Shaping a nanobody against a ubiquitin-like domain

The target is a ubiquitin-like domain-containing protein from the Terrabacteria group.

Target sequence: MSATATPSKVRLFLEDHTGNKRREARVAAEAPVRELVPAVITALGLPTTDPRGRPQHYHLAYENRQLQMEETLEAAGVVEGATLTVVPEMTAG

Starting nanobody, numbered sequentially along the chain: QVQLQESGGGSVQAGGSLKLSCAASGRTISNYAMGWFRQAPGQDREFVATIDSGGNTFYADSVKGRFTISRDNAKNTGYLQMNSLKPEDTAVYYCAADREVLGRLGRDADYWGQGTQVTVSS

Predicted complex (target, then binder):
Amino acid sequence: MSATATPSKVRLFLEDHTGNKRREARVAAEAPVRELVPAVITALGLPTTDPRGRPQHYHLAYENRQLQMEETLEAAGVVEGATLTVVPEMTAG
Amino acid sequence: QVQLQESGGGSVQAGGSLKLSCAASGRTISNYAMGWFRQAPGQDREFVATIDSGGNTFYADSVKGRFTISRDNAKNTGYLQMNSLKPEDTAVYYCAADREVLGRLGRDADYWGQGTQVTVSS
């Protein structure tokens, strides 16, 4: 039986939108972005509420493109050594 | 080096419960993702659950609501509570770990236990 399985993890860099927080991480390439967002928030120590106490939501960006929540890193073309940016979403009011 | 040892497997009637443990040694696992996979005869290893170093949990759709993954970093041990077991849950369950993986573990995790058999009879 062949033992070949496509490697599923990629090494990449995570940074917040200010560039002040940055760390290396390994991530399963086939996991949807929806699963990655909470893990990245925790890994970078990002606030989960805005200054008014409302939930703070985030998205991931890659090469000037916001990644879709159901998209995988593999489908987005994210390669070994890439940088993903965690961007806070503006809330009205 | 991390060594992983599963325990808690066995036979149970459908609808029953089991709790699996995965004791890690060699290194503290606080910055590791830990997870469980399972393999039924003639099939590939299937993802079951992951708990990452930040405490985020991820589950296969087939086990959501029935299985709960947890960890106790002071005991260097991960757990899988399995409730409402079905015959289709019958498999060898493998503990896995990988350093600094965010999100779910893949089948290419760096460390694996030897597996523990879970058999669910109707």

Every structure here is a computer model, and every effect on binding is predicted from those modelled interfaces rather than measured.

Round one makes the mutation Phe58→Lys in the binder's CDR2, and predicted binding is reduced. The phenylalanine rests against Glu35 on the target's helix. Lysine keeps that contact and adds a salt bridge, while the binder's Asp108 loses a hydrogen bond to the backbone of target Ser8. An exposed salt bridge may earn little, since both charges are already well served by water. The starting design remains the running best.

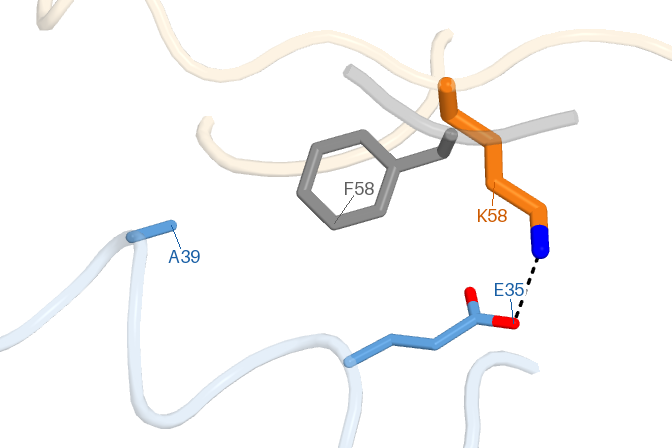
Phe58→Lys near target Glu35 and Ala39, with the old side chain in gray, the new one in orange and the target's residues in blue. Throughout, dashed lines are the polar contacts of just the one model drawn; the description keeps to bonds found in a majority of the models.

In round two, Arg104→Leu in CDR3 gives a far poorer predicted binder. The arginine lies against target Ala31 and pairs its charge with Glu35. Leucine cannot make that pair, but the variant has no reliable modelled placement, so we cannot tell whether charge or shape is responsible. Arg104 stays.

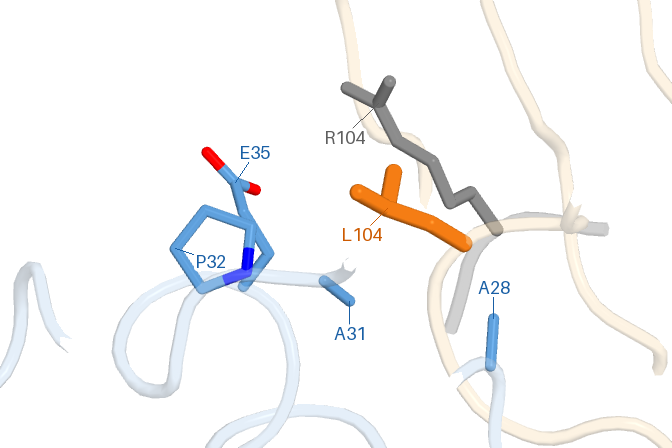
Arg104→Leu with target Ala28, Ala31, Pro32 and Glu35.

Round three combines Leu102→Asn and Gly106→Asn, both in CDR3, and predicted affinity is far lower. Leu102 sits against target Ala25 and Ala43, between strand and helix, and its backbone hydrogen-bonds to that of Arg26. Gly106 only grazes target Ser8. A polar amide plausibly suits those alanines poorly, but the variant's position is uncertain and either mutation could be responsible. Neither is kept.

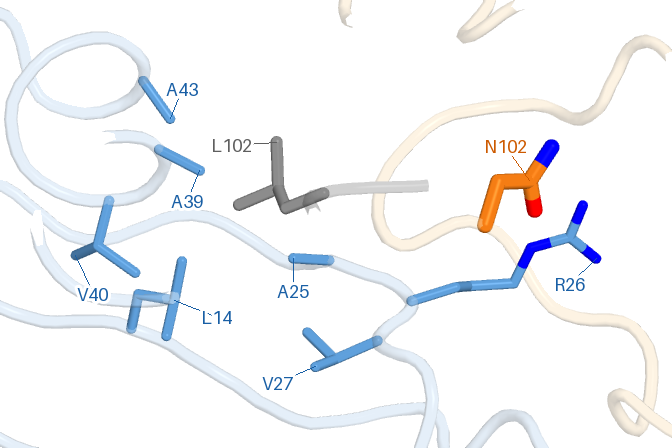
Leu102→Asn, laid onto the earlier design's pose, among target Leu14, Ala25, Arg26, Val27, Ala39, Val40 and Ala43.

Round four tries Gly103→Glu, which is predicted to bind much worse. This CDR3 glycine lightly brushes Leu36 and Ala39 of the target's helix, and with glutamate the model finds no convincing complex. A light contact need not mean spare room. The loop may need glycine's small size or backbone freedom here, and a charge is an awkward neighbor for nonpolar residues. Glycine stays.

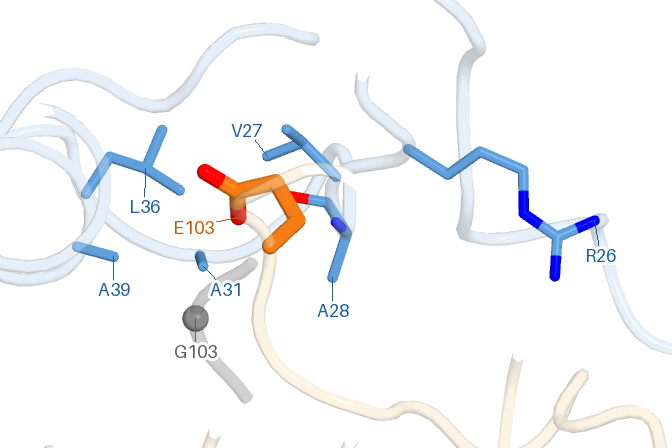
Gly103→Glu, laid onto the earlier design's pose, near target Arg26, Val27, Ala28, Ala31, Leu36 and Ala39.

With Gly106→Glu in round five, predicted affinity is lower. The glycine's faint contact with target Ser8 becomes an equally faint one with Lys9, with no salt bridge. Elsewhere, the binder's Asn56 gains packing on target Ala39 and Thr42, and its Glu100 pairs with Arg11. But binder residues Phe58 and Arg104 lose their packing and salt bridge, respectively, with Glu35, and Asp108 loses its bond to the Ser8 backbone. The larger side chain seems to shift the whole fit, and we leave it behind.

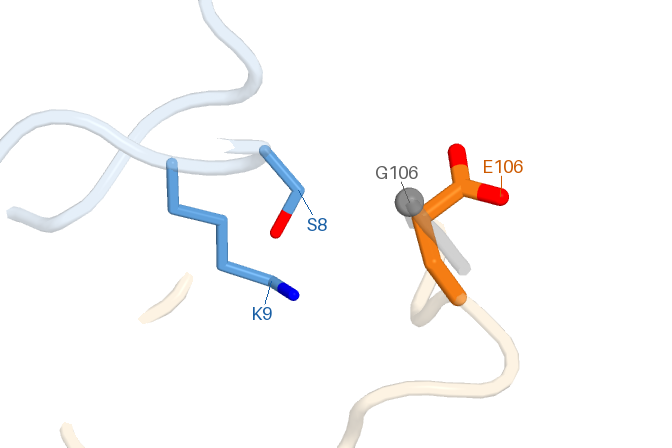
Gly106→Glu beside target Ser8 and Lys9.

Round six pairs Gly103→Val with Arg104→His, and predicted binding is sharply reduced. Valine puts a branched side chain where glycine skimmed the target's Leu36 and Ala39, and histidine lacks arginine's reach toward Glu35. With no trustworthy model of the complex, we cannot separate their effects. Both are dropped.

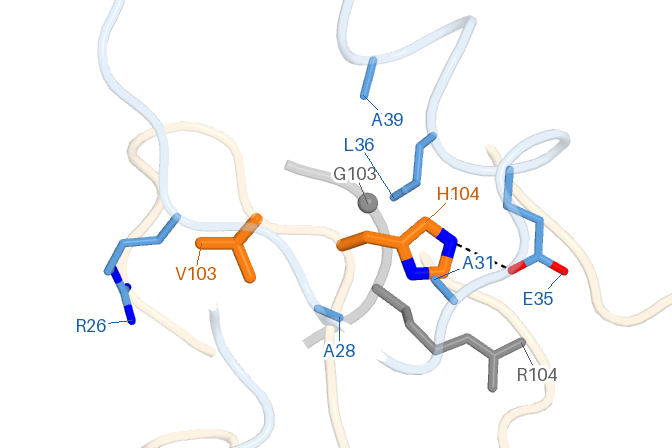
Gly103→Val and Arg104→His with target Arg26, Ala28, Ala31, Glu35, Leu36 and Ala39.

In round seven, Arg99→Asn leaves predicted binding essentially unchanged. This CDR3 residue hydrogen-bonds to target Arg26 through its backbone, and asparagine does the same. That probably explains why so different a side chain matters so little. The starting design is still the running best.

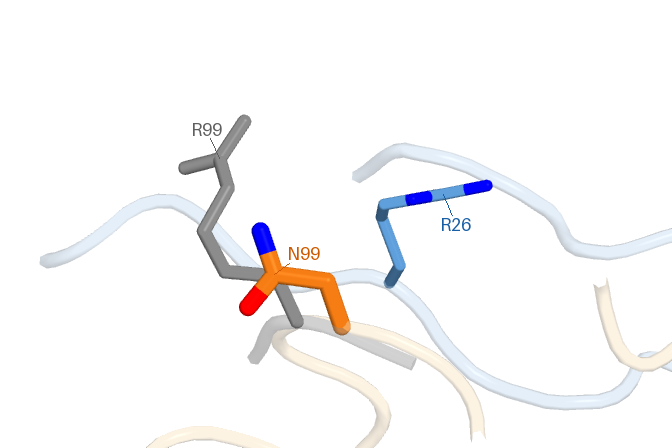
Arg99→Asn beside target Arg26.

Round eight brings Ala109→Pro, and the result is a better predicted binder. Both residues make only glancing contact with target Lys9, so the differences lie elsewhere in CDR3. The binder's Arg107 gains a salt bridge with target Glu30, while Asp108 gives up its packing on Ser8 and its hydrogen bonds to the backbone of Ser8 and Lys9. Proline restricts the backbone, and may hold the loop in a shape that presents Arg107 well. This becomes the running best.

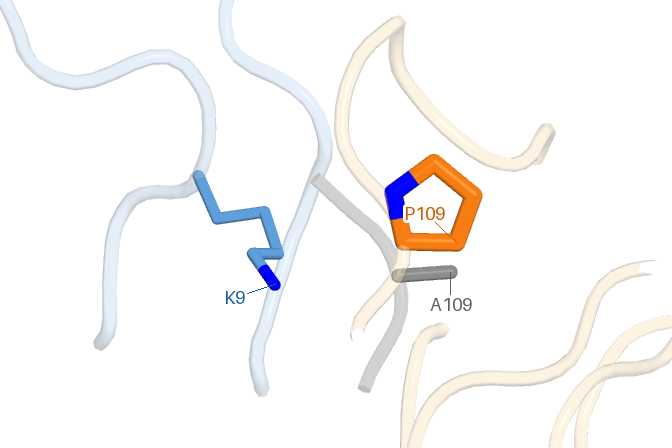
Ala109→Pro beside target Lys9.

Round nine tests Arg104→Pro, and predicted affinity is about the same. The salt bridge to target Glu35 disappears, but proline nestles against both Ala31 and Glu35, and the binder's Arg107 now packs against Glu30. So that salt bridge is dispensable, at least with Pro109 present. Proline may compensate through fit and loop shape in a way that leucine, in the starting design, could not. With nothing gained, we keep arginine.

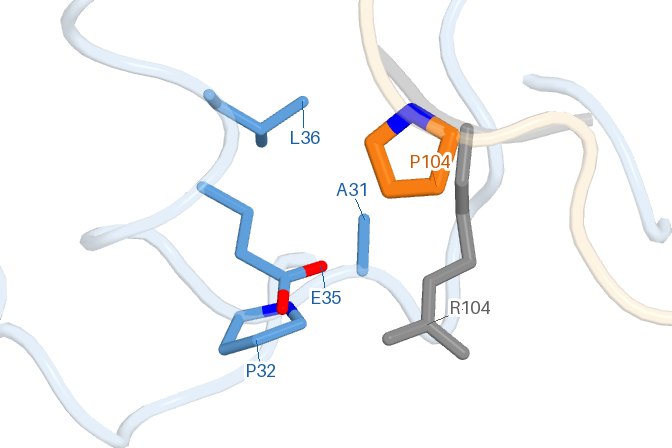
Arg104→Pro with target Ala31, Pro32, Glu35 and Leu36.

In round ten, Gly106→Lys is predicted to bind far worse. In the running best, this glycine just reaches target Ala28 and Glu30. Lysine might seem a natural partner for that glutamate, yet the variant cannot be placed with confidence. Since both lysine and glutamate lower predicted binding here, length looks a likelier problem than the sign of the charge. The mutation is discarded.

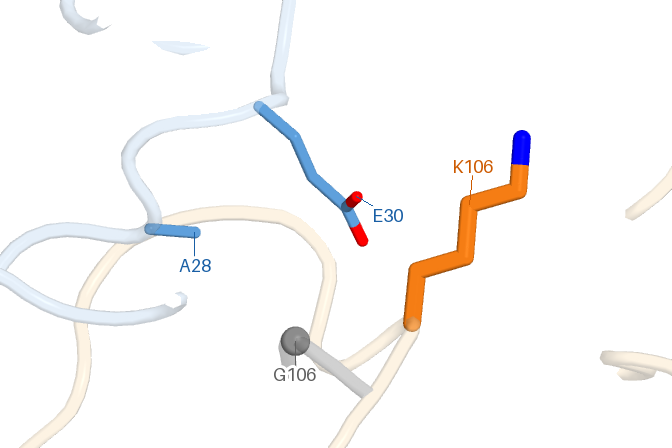
Gly106→Lys near target Ala28 and Glu30.

Round eleven makes Gly106→Ser, with no real change in predicted binding. In place of glycine's slight contacts with target Ala28 and Glu30, serine settles against Ser8 and Lys9. A small side chain apparently fits, though the added contact brings no clear benefit in this design. The running best keeps its glycine.

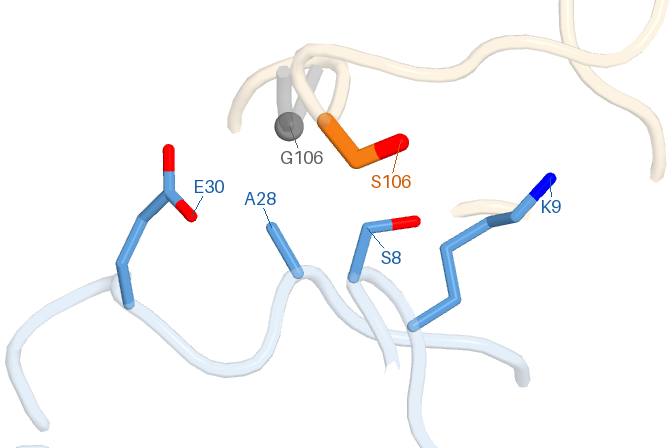
Gly106→Ser among target Ser8, Lys9, Ala28 and Glu30.

With Glu100→Asn in round twelve, predicted binding is improved. In the running best, this CDR3 glutamate makes only a backbone-to-backbone hydrogen bond with target Arg26. Asparagine preserves it and adds hydrogen bonds to Arg23 and the backbone of Glu24. Its short amide can both donate and accept, which seems to suit the exposed polar groups of this strand. We carry Asn100 forward alongside Pro109.

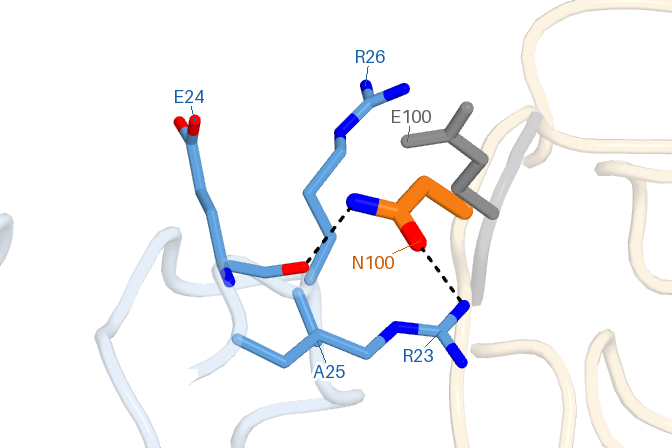
Glu100→Asn along target Arg23, Glu24, Ala25 and Arg26.

Round thirteen combines Phe58→Val and Asp108→Ser, and predicted affinity holds roughly level. Valine lies against target Glu35 as phenylalanine did, and serine retains the hydrogen bond from the binder's backbone to target Lys9. In CDR2, Asn56 trades its hydrogen bond to target Thr42 for packing on Ala39. Both mutations may be harmless, or their effects may cancel. The running best stands.

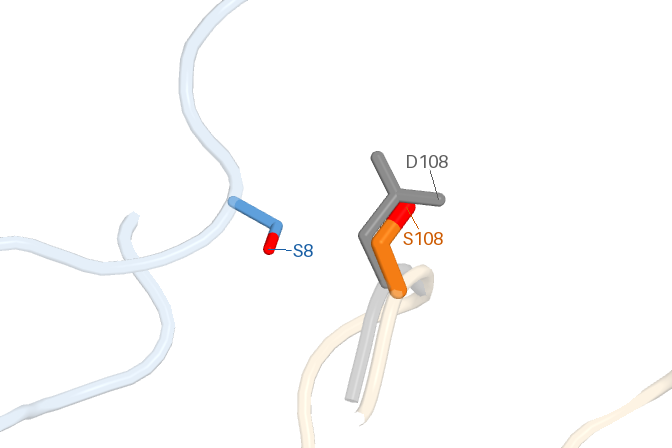
Asp108→Ser beside target Ser8.

Round fourteen is the reversal Pro109→Ala, and it is predicted to bind worse. Position 109 still hardly meets target Lys9. The binder's Asp108 regains packing on target Pro7 and hydrogen bonds to Ser8, but Arg107 loses its salt bridge with Glu30. This mirrors round eight and supports the inference that proline works through loop shape, with the Glu30 arrangement preferred. Proline stays.

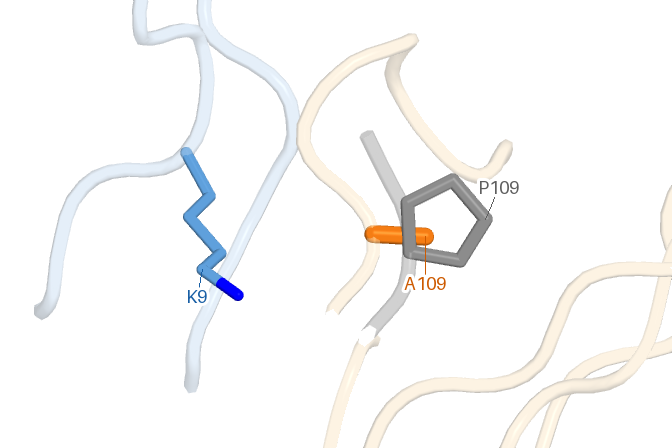
Pro109→Ala beside target Lys9.

In round fifteen, Phe58→Val comes with Gly106→Ser, and predicted affinity is higher. Valine maintains the contact with target Glu35. Serine rests firmly on target Ser8 and Ala28, where glycine only brushed those residues and Glu30. The binder's Asn56 again moves from Thr42 to Ala39. Serine alone made no difference in an earlier design, and valine has not been tried alone, so the credit belongs to the pair, perhaps for a snugger fit. Both join the running best.

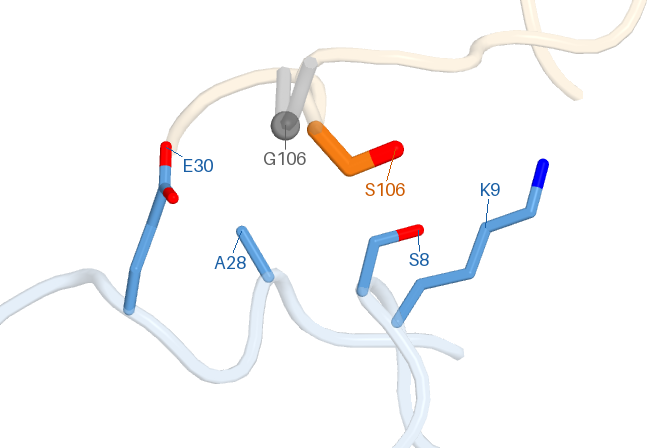
Gly106→Ser with target Ser8, Lys9, Ala28 and Glu30.

Round sixteen makes Arg104→Ser and Pro109→Arg, producing a much poorer predicted binder. Serine removes the long side chain that reached target Ala31 and Glu35. The new arginine removes proline's constraint and puts a positive charge near target Lys9. Either could do harm, and the model offers no dependable complex to distinguish them. We keep neither.

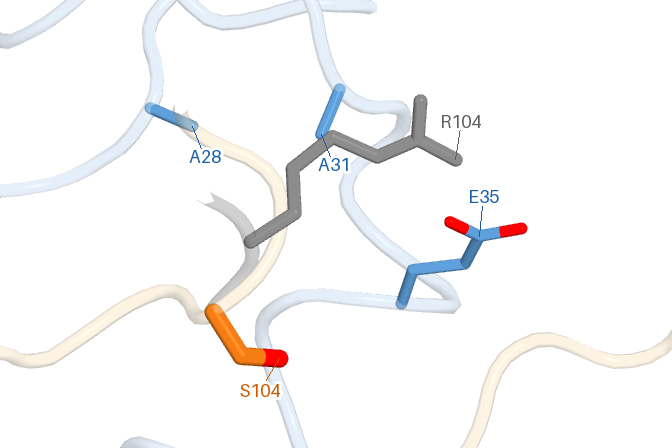
Arg104→Ser near target Ala28, Ala31 and Glu35.

In round seventeen, Arg99→Asp lowers predicted affinity. The binder's arginine sits close to target Arg26, so reversing its charge looks attractive. Aspartate keeps the backbone hydrogen bond but forms no salt bridge, and the binder's neighboring Asp98 loses its own with Arg26. New contacts from binder Val101 to Lys9 and Arg26, and from Arg107 to Glu30, do not compensate. Since neutral asparagine was tolerated earlier, the extra negative charge may be what disturbs Asp98. Arg99 stays.

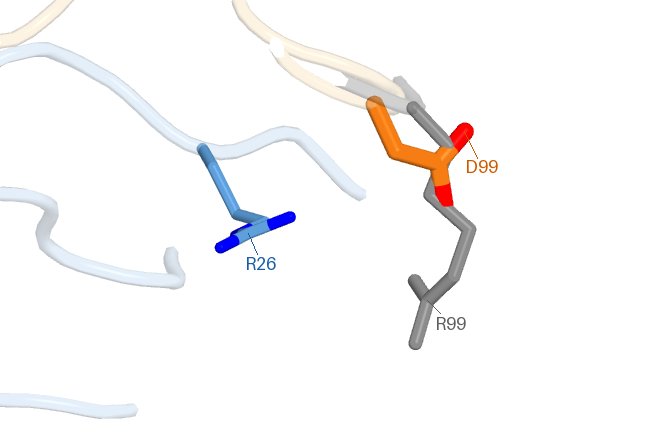
Arg99→Asp beside target Arg26.

Round eighteen tries Gly54→Leu in CDR2, and predicted binding is greatly reduced. Glycine scarcely reaches target Thr42, whereas leucine presses against Thr42 and Ala43. The binder's Asn56 recovers its bond to Thr42 and Arg107 meets Ser8, but Asn100 loses its bonds to Arg23 and Glu24, and binder Lys64 comes close to the like-charged target Arg34. The bulk seems to tilt the nanobody, buying local packing at the expense of the strand. Glycine is retained.

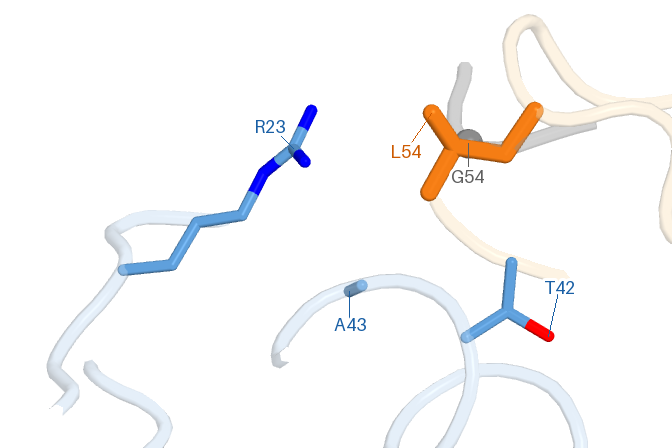
Gly54→Leu with target Arg23, Thr42 and Ala43.

Round nineteen pairs Leu102→Tyr with Leu105→Lys, and the variant is predicted to bind far worse. Tyrosine may be too large for leucine's place against target Ala25 and Ala43, while lysine brings a charge to a CDR3 position that lightly touches target Ala28. No credible placement emerges, so the cause stays unresolved, and both are dropped.

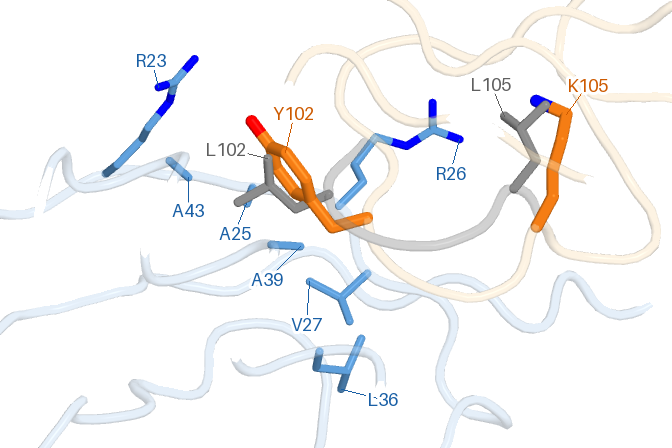
Leu102→Tyr and Leu105→Lys with target Arg23, Ala25, Arg26, Val27, Leu36, Ala39 and Ala43.

The best design overall is the one from round fifteen, carrying Phe58→Val, Glu100→Asn, Gly106→Ser and Ala109→Pro. It is predicted to bind far better than the starting nanobody, and its interface is modelled with confidence.

Its sequence is: QVQLQESGGGSVQAGGSLKLSCAASGRTISNYAMGWFRQAPGQDREFVATIDSGGNTVYADSVKGRFTISRDNAKNTGYLQMNSLKPEDTAVYYCAADRNVLGRLSRDPDYWGQGTQVTVSS

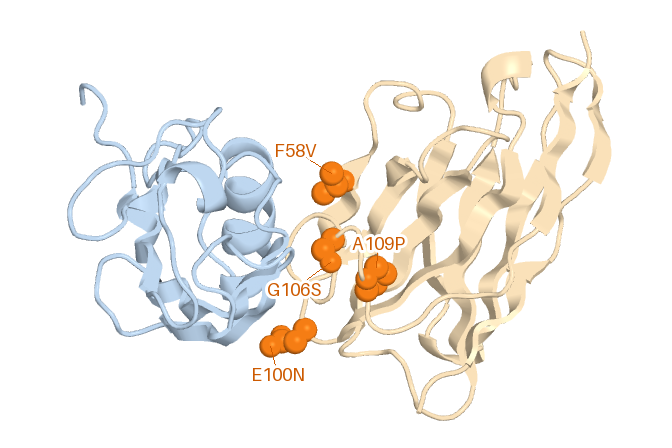
The whole final complex, with the target in pale blue, the binder in pale orange and the side chains that differ from the start as orange spheres.

So what does this target want? The predictions favor a CDR3 that lies along the target's strand from Arg23 to Arg26, with binder residues 99, 100 and 102 hydrogen-bonding through their backbones to Arg26. They favor a short amide at 100 to reach Arg23 and Glu24. Leucine at 102 covers Ala25 and Ala43, although its replacements were only tested alongside other mutations. Around this core, the binder's Asp98 and Asp110 pair with target Lys9 and Arg26, and Arg107 pairs with Glu30, apparently helped by proline at 109. At binder position 104, either arginine or proline serves against Ala31 and Glu35.

The predictions also favor small residues where the binder runs close to the target: glycine at 54 and 103, and glycine or serine at 106, with serine best when accompanied by valine at 58. They disfavor bulk at 54, glutamate at 103, long charged side chains at 106, leucine at 104, lysine at 58 and aspartate at 99. A new contact or an inviting opposite charge is not enough by itself, and the favored mutations appear to be those that refine the fit while leaving the strand pairing intact.